Student: How does a small protein grip a mostly helical surface where oily side chains sit among charged ones? Burying the former is favorable, but burying an unpartnered charge is costly. The target is a PF12668 family protein from Bacillota.

Target sequence: MLNELIFFEVRIFRMFCEKLQVSSADTNKLFETYGVWKYIEDTYDMLSLSSDECAVNDIVEMLKINGVKLEGVVCNKLEAVTDKSTEQERFCADLILTDAIMDMADEEGISWQETRHKILNPEAYKALYDFEAGLWETGPDYFRYFYKTCSINESKL

Starting binder, a 65-residue minibinder: MSSYEELLEFVVEEVDGKYSYEEVEEALDEAIEYLRSYGFDLDPKIIIIAAINFAYINFGRPPRR

The predicted pose of the binder on its target:
Amino acid sequence: MLNELIFFEVRIFRMFCEKLQVSSADTNKLFETYGVWKYIEDTYDMLSLSSDECAVNDIVEMLKINGVKLEGVVCNKLEAVTDKSTEQERFCADLILTDAIMDMADEEGISWQETRHKILNPEAYKALYDFEAGLWETGPDYFRYFYKTCSINESKL
Amino acid sequence: MSSYEELLEFVVEEVDGKYSYEEVEEALDEAIEYLRSYGFDLDPKIIIIAAINFAYINFGRPPRR
């Protein structure tokens, strides 16, 4: 069964990175530092009743209230997804990432939140959302293999 | 352009016997429903990819043996 909360978090995280032009690594750090993940999870029933754009706006407001400087990347009004030509690729990538988080957490015997933290930082995340690379059309098994390969290479630095 | 039965046959072949015909059919129906909820045109390539992902989510990884 699709974990609707994980899928929601994957979508919201992507939209935040895209609209605010912040890297996945920096966004993950912000969300951990200021309790954004907990906020999403505690208020999911309310956030999920509105649009994804509204949820991103709420998170931006929460960060501003906590003193995070977002002035250099102004996104006070979120419109529909800015590039509709890649909406379907985004959907498939979000599903693959959701699948990978659930499956890797189960395999390693850790929380899906801990798995989320690991998977949102590496170059594999960037490659998944670079749609010319074609990872969005491969499926969760291949993406997990790709992620593990990238993680091994990164650990050598 | 592609009928439902053509999509179903394609997904059954792509999963290479990992799931029953009925499991693939359920995953394909779910994929079509989700794509419609997002307002997408039902592109066959996207439907197939989504169906494979839903099969994996719903029915799990292949056995480890």

Tutor: Every structure and outcome here is predicted, with no experimental check. Substitutions are in the binder, and the partners I name are the target's. The start, our first working design, has no reliable pose.

Student: With Phe54 to Tyr and Arg61 to Pro, is predicted binding tightened or loosened?

Tutor: Loosened, by the look of it. The mutant adds a hydroxyl in helix 3 and removes a loop charge, but neither design docks convincingly, so contacts cannot explain it.

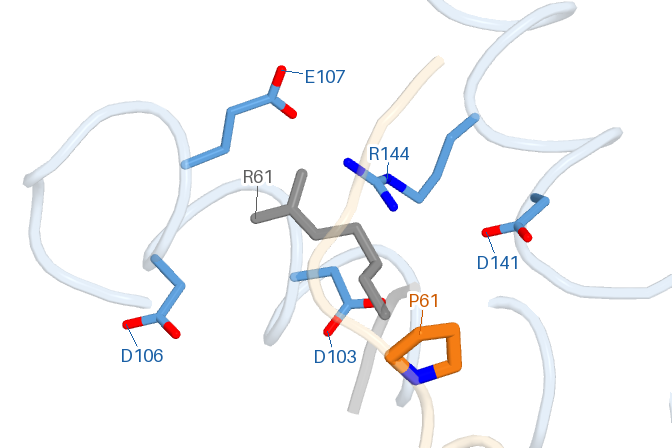
Arg61 to Pro near target Asp103 and Asp141, with the old side chain gray, the new orange and target residues blue. Dashes in these pictures mark polar contacts in a single prediction; the text counts only contacts that most of the models share.

Student: Give me a call on Ile46 to Ala with Phe54 to Tyr: keep, cut or indifferent?

Tutor: Cut; predicted binding worsens. Alanine strips oily surface from helix 3, but the pose remains too uncertain to assign a cause.

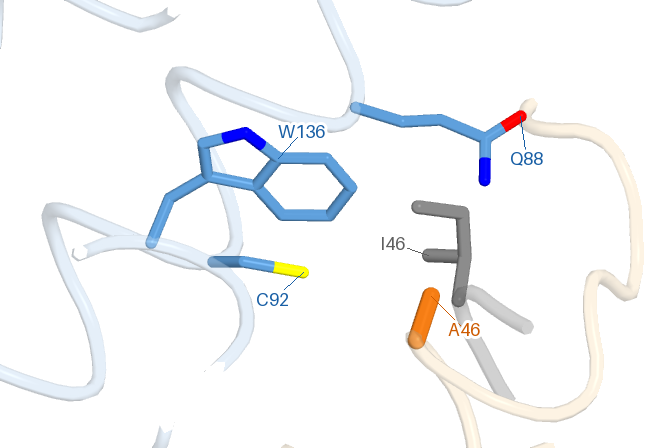
Ile46 to Ala, with target Gln88, Cys92 and Trp136.

Student: How is binding affected by Phe40 to Leu and Ile52 to Val?

Tutor: Very positively, in the model. A credible pose appears, with loop residue Leu40 against Glu87 and Phe91. Val52, in helix 3, makes no lasting contact, though it could act through the fold. Both enter the working design, sharing the credit.

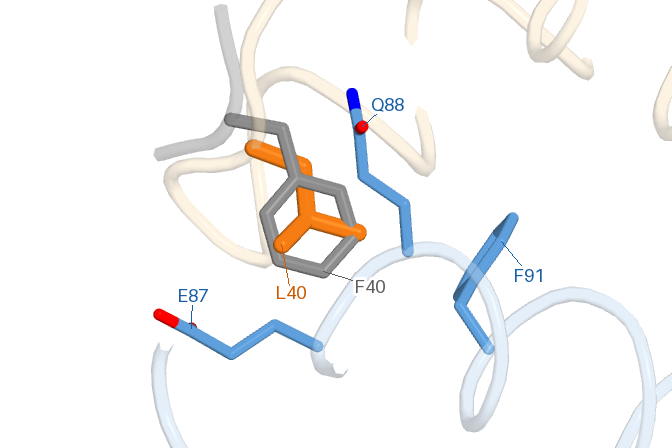
Phe40 to Leu, with target Glu87, Gln88 and Phe91.

Student: Would Tyr56 to His with Arg61 to Ala be expected to bind less well than the working design?

Tutor: Yes, less well, in the prediction. In helix 3, Tyr56 touches Pro140 and hydrogen-bonds to Asp141; histidine bonds to Asp99 and Asp103 instead. Alanine forfeits Arg61's salt bridges to Asp103 and Asp141, plausibly the greater cost.

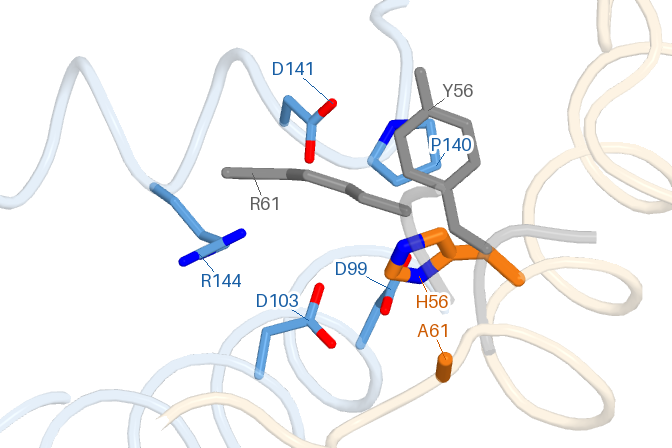
Tyr56 to His and Arg61 to Ala, with target Asp99, Asp103, Pro140 and Asp141.

Student: Is Leu35 to Phe with Arg61 to Lys predicted to bind weaker or stronger?

Tutor: Weaker, as modelled. Phe35, in helix 2, adds Gln88 to leucine's contact with Phe91, but binder Tyr34 loses Leu2 and Glu4. Lysine retains the bridge to Asp103 and drops Asp141. Either substitution could be responsible.

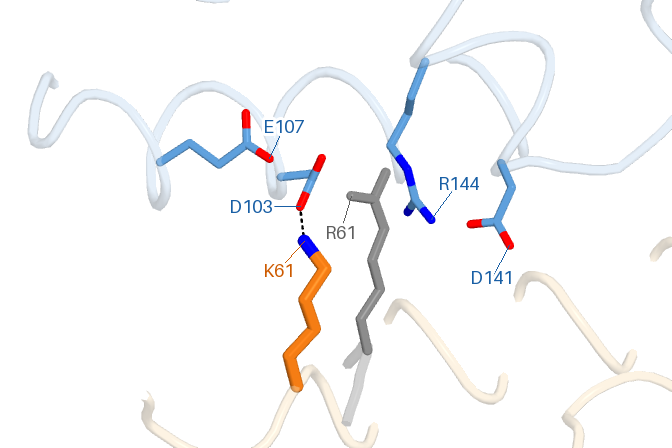
Arg61 to Lys, with target Asp103 and Asp141.

Student: Does Asn53 to Ser tighten or loosen modelled binding?

Tutor: It is predicted to tighten it, so serine joins the working design. Asparagine, in helix 3, presses on Leu95 and Ile96; serine touches only Leu95. Perhaps a smaller polar group is easier to accommodate against these oily residues.

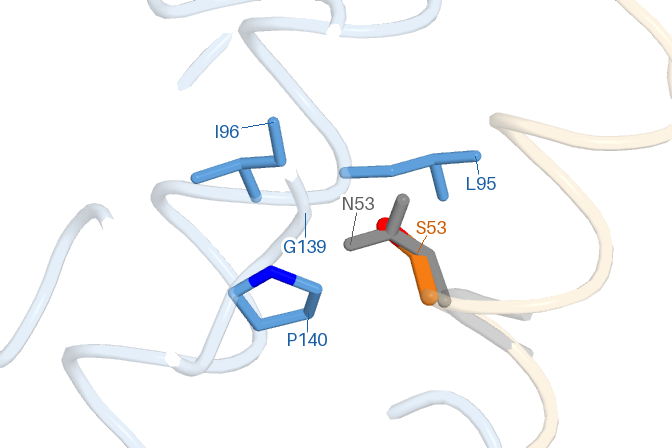
Asn53 to Ser, with target Leu95 and Ile96.

Student: Keep, cut or indifferent for Tyr34 to Glu with Tyr38 to Arg?

Tutor: Cut; computed binding worsens. Both helix 2 tyrosines lie against Phe91. Tyr34 also covers Leu2 and hydrogen-bonds to Glu4, while Tyr38 covers Phe7 and bonds to Arg11. The replacements retain only Phe91, and Arg38 brings a like charge near Arg11.

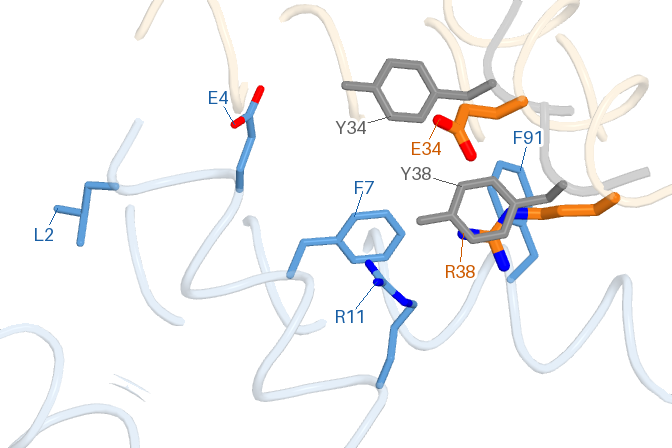
Tyr34 to Glu and Tyr38 to Arg, with target Glu4, Phe7, Arg11 and Phe91.

Student: How does Tyr38 to His affect binding?

Tutor: Very negatively, says the prediction, and the pose becomes unreliable. This substitution isolates Tyr38. I infer that the smaller ring cannot both cover Phe7 and Phe91 and reach Arg11.

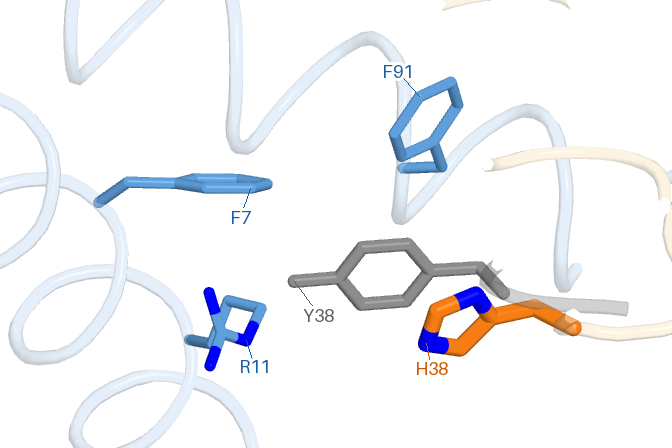
Tyr38 to His, with target Phe7, Arg11 and Phe91.

Student: Would Ile46 to Leu with Tyr56 to Val be predicted to bind less well?

Tutor: Yes, far less well in the model, with no trustworthy pose. Ile46 nestles against Gln88, Cys92 and Trp136, where different branching may fit poorly. Valine may fall short of Pro140 and Asp141. The effects cannot be separated.

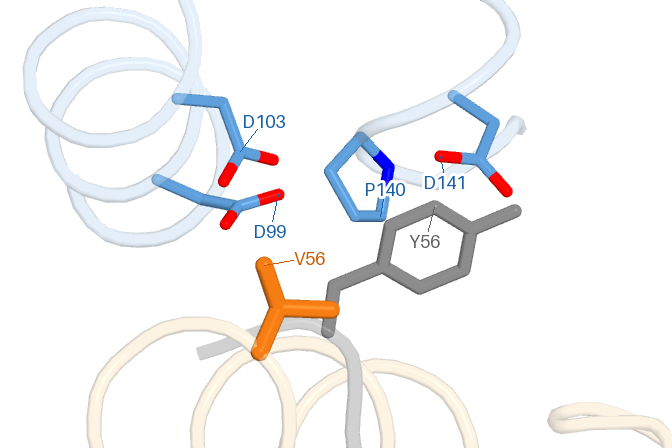
Tyr56 to Val, with target Asp99, Pro140 and Asp141.

Student: Is computed binding weaker or stronger with Tyr34 to Phe and Phe54 to Gln?

Tutor: Much weaker, the prediction says, and docking becomes uncertain. Phe34 lacks the hydroxyl that bonds to Glu4, while glutamine puts a polar amide where Phe54 covers Leu2 and Leu95. Either could hurt.

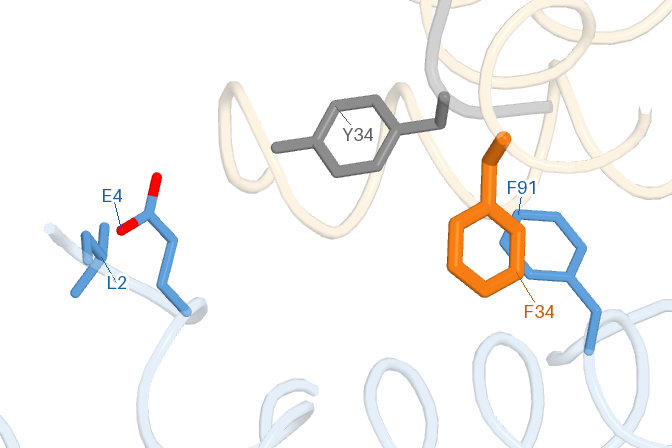
Tyr34 to Phe, with target Leu2, Glu4 and Phe91.

Student: With Leu35 to Glu and Tyr56 to Arg, is modelled binding tightened or loosened?

Tutor: Greatly loosened, by the prediction, leaving no dependable pose. Glutamate puts charge where leucine meets Phe91, and arginine replaces the ring resting on Pro140. Burying that acid may be costly, but this mutant cannot isolate it.

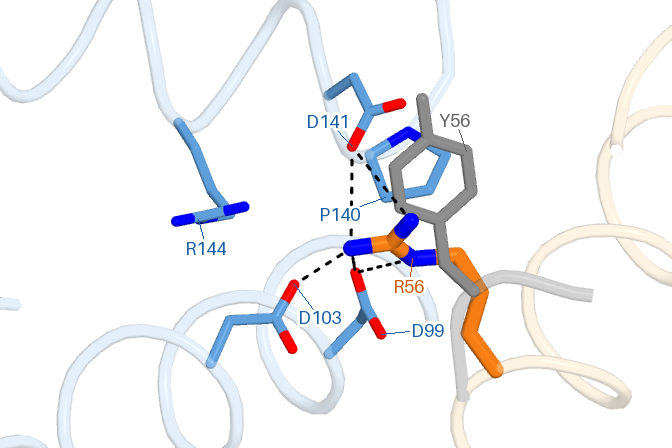
Tyr56 to Arg, with target Asp99, Pro140, Asp141 and Arg144.

Student: What is your call on Leu40 to Pro?

Tutor: Cut; modelled binding worsens sharply. Proline loses Glu87 and Phe91, the pose shifts, and the binder's tyrosines lose their hydrogen bonds to Glu4 and Arg11. Leucine seems to help seat the neighboring helix, though proline may also distort the loop.

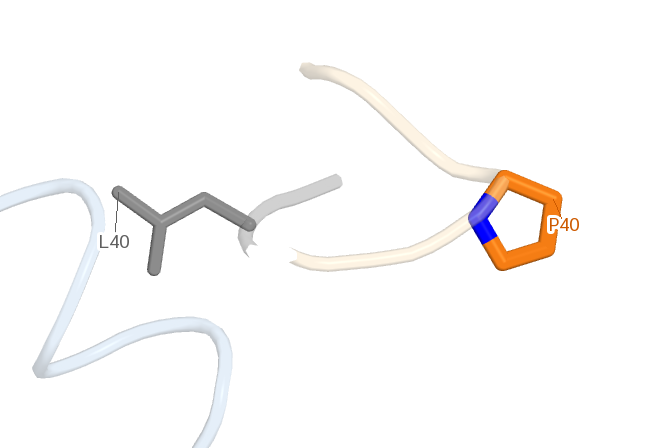
Leu40 to Pro, with the old binder laid onto the new pose and no target residue close enough to draw.

Student: How is binding affected by Asp41 to Glu?

Tutor: It isn't, really, in the prediction, so aspartate stays. This loop residue hydrogen-bonds to Gln88 through backbone either way, which probably explains the tolerance. A new bridge from binder Arg61 to Glu107 brings no evident gain.

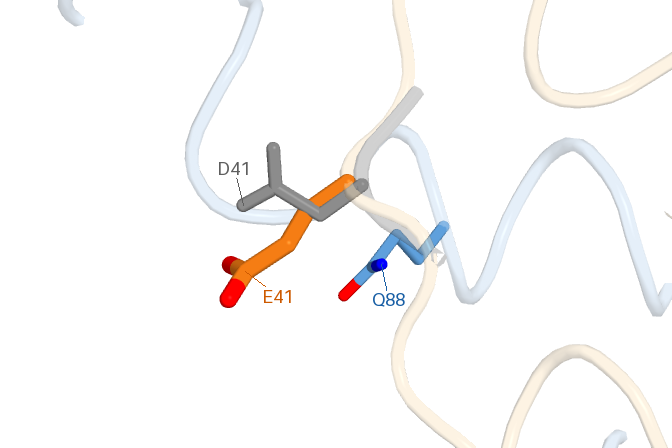
Asp41 to Glu, with target Gln88.

Student: Is the Arg65 to Tyr mutant predicted to bind less well?

Tutor: No, it is expected to bind about as well. Neither residue holds onto the target from the binder's tail, and arginine stays.

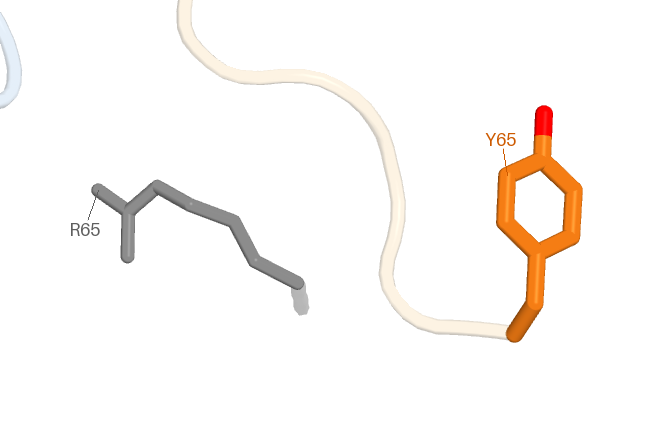
Arg65 to Tyr, with the old binder laid onto the new pose and no target residue close enough to draw.

Student: Would Ala50 to Lys with Ile57 to Leu make predicted binding weaker or stronger?

Tutor: Far weaker, as modelled, and without a convincing pose. In helix 3, Ala50 just grazes Phe91 and Leu95, an awkward setting for a long, charged chain. Leucine may also disturb Ile57's fit against Leu2, Asp99 and Met102.

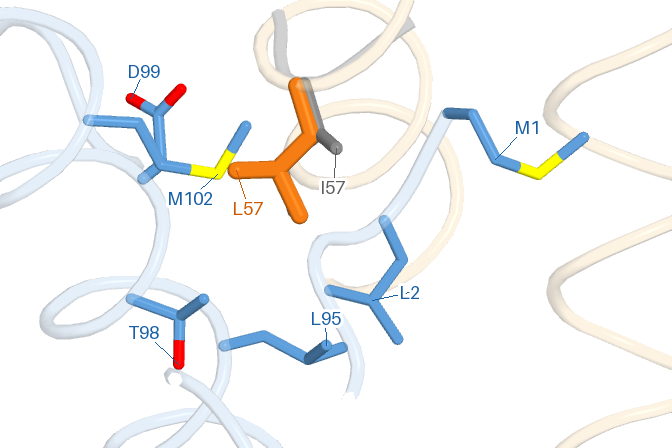
Ile57 to Leu, with the mutant laid onto the earlier pose beside target Leu2, Asp99 and Met102.

Student: Do Ile46 to Phe and Ser53 to Tyr tighten or loosen computed binding?

Tutor: They loosen it considerably, by the prediction. Tyr53 extends beyond Leu95 to Cys92, Ile96 and Pro140, and hydrogen-bonds to the backbone from Trp136 through Gly139. Yet Phe46 trades Cys92 for Glu89, binder Ile49 loses Cys92 and Glu137, and binder Ile57 loses Met102. The bulky rings may prop helix 3 away despite their new contacts.

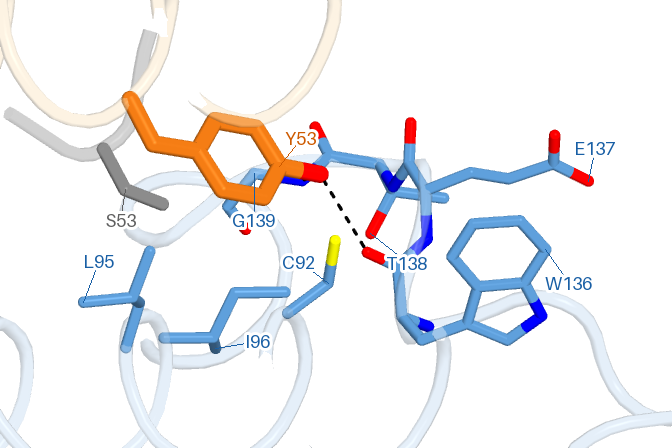
Ser53 to Tyr, with target Cys92, Leu95, Ile96 and Trp136 through Gly139.

Student: Keep, cut or indifferent for Tyr56 to His with Pro62 to Ala?

Tutor: Keep; predicted binding improves. Histidine still meets Pro140 and now hydrogen-bonds to Asp99 and Asp141, while binder Arg61 no longer sits near Arg144. Position 62, in the tail, makes no persistent contact before or after, but could contribute flexibility. This suggests that losing Arg61 hurt the earlier histidine mutant, although position 53 also differs.

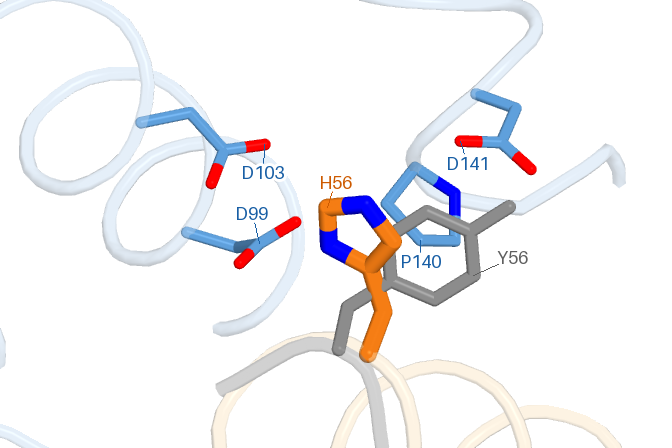
Tyr56 to His, with target Asp99, Asp103, Pro140 and Asp141.

Student: Which design comes out best, and what does this target want?

Tutor: That mutant, carrying Leu40, Val52, Ser53, His56 and Ala62. It has a confident interface and is predicted to bind far better than the start.

Its sequence: MSSYEELLEFVVEEVDGKYSYEEVEEALDEAIEYLRSYGLDLDPKIIIIAAVSFAHINFGRAPRR

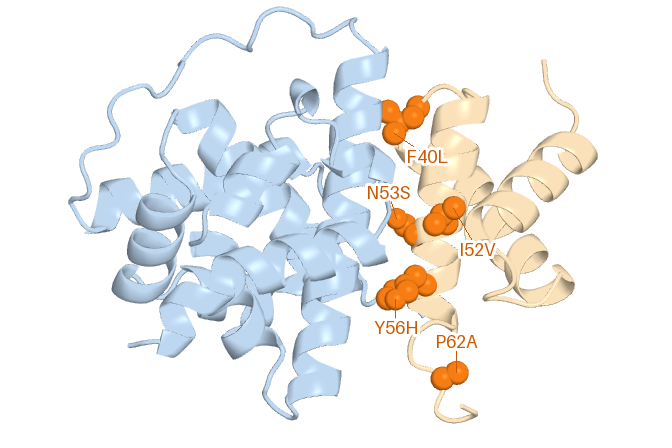
The whole complex, with the target pale blue, the binder pale orange and side chains that differ from the start as orange spheres.

Tutor: The predictions favor an oily center with polar partners around it. Binder Leu35, Leu40, Tyr34 and Tyr38 surround target Phe91, the tyrosines also bonding to Glu4 and Arg11. Along helix 3, they favor isoleucines at 46 and 49 against Cys92 and Trp136, Phe54 and Ile57 against Leu2, and small residues at 50 and 53 beside Leu95.

The target's acids suit hydrogen-bond donors and positive charges: His56 meets Asp99 and Asp141, Arg61 bridges Asp99 and Asp103, and Lys18 and Lys45 pair with Asp141 and Glu137.

The predictions disfavor charges against Phe91, extra bulk at 46 and 53, proline at 40, and replacing Tyr38 or Arg61. Only the warnings at 38 and 40 rest on lone substitutions, so the others are more tentative.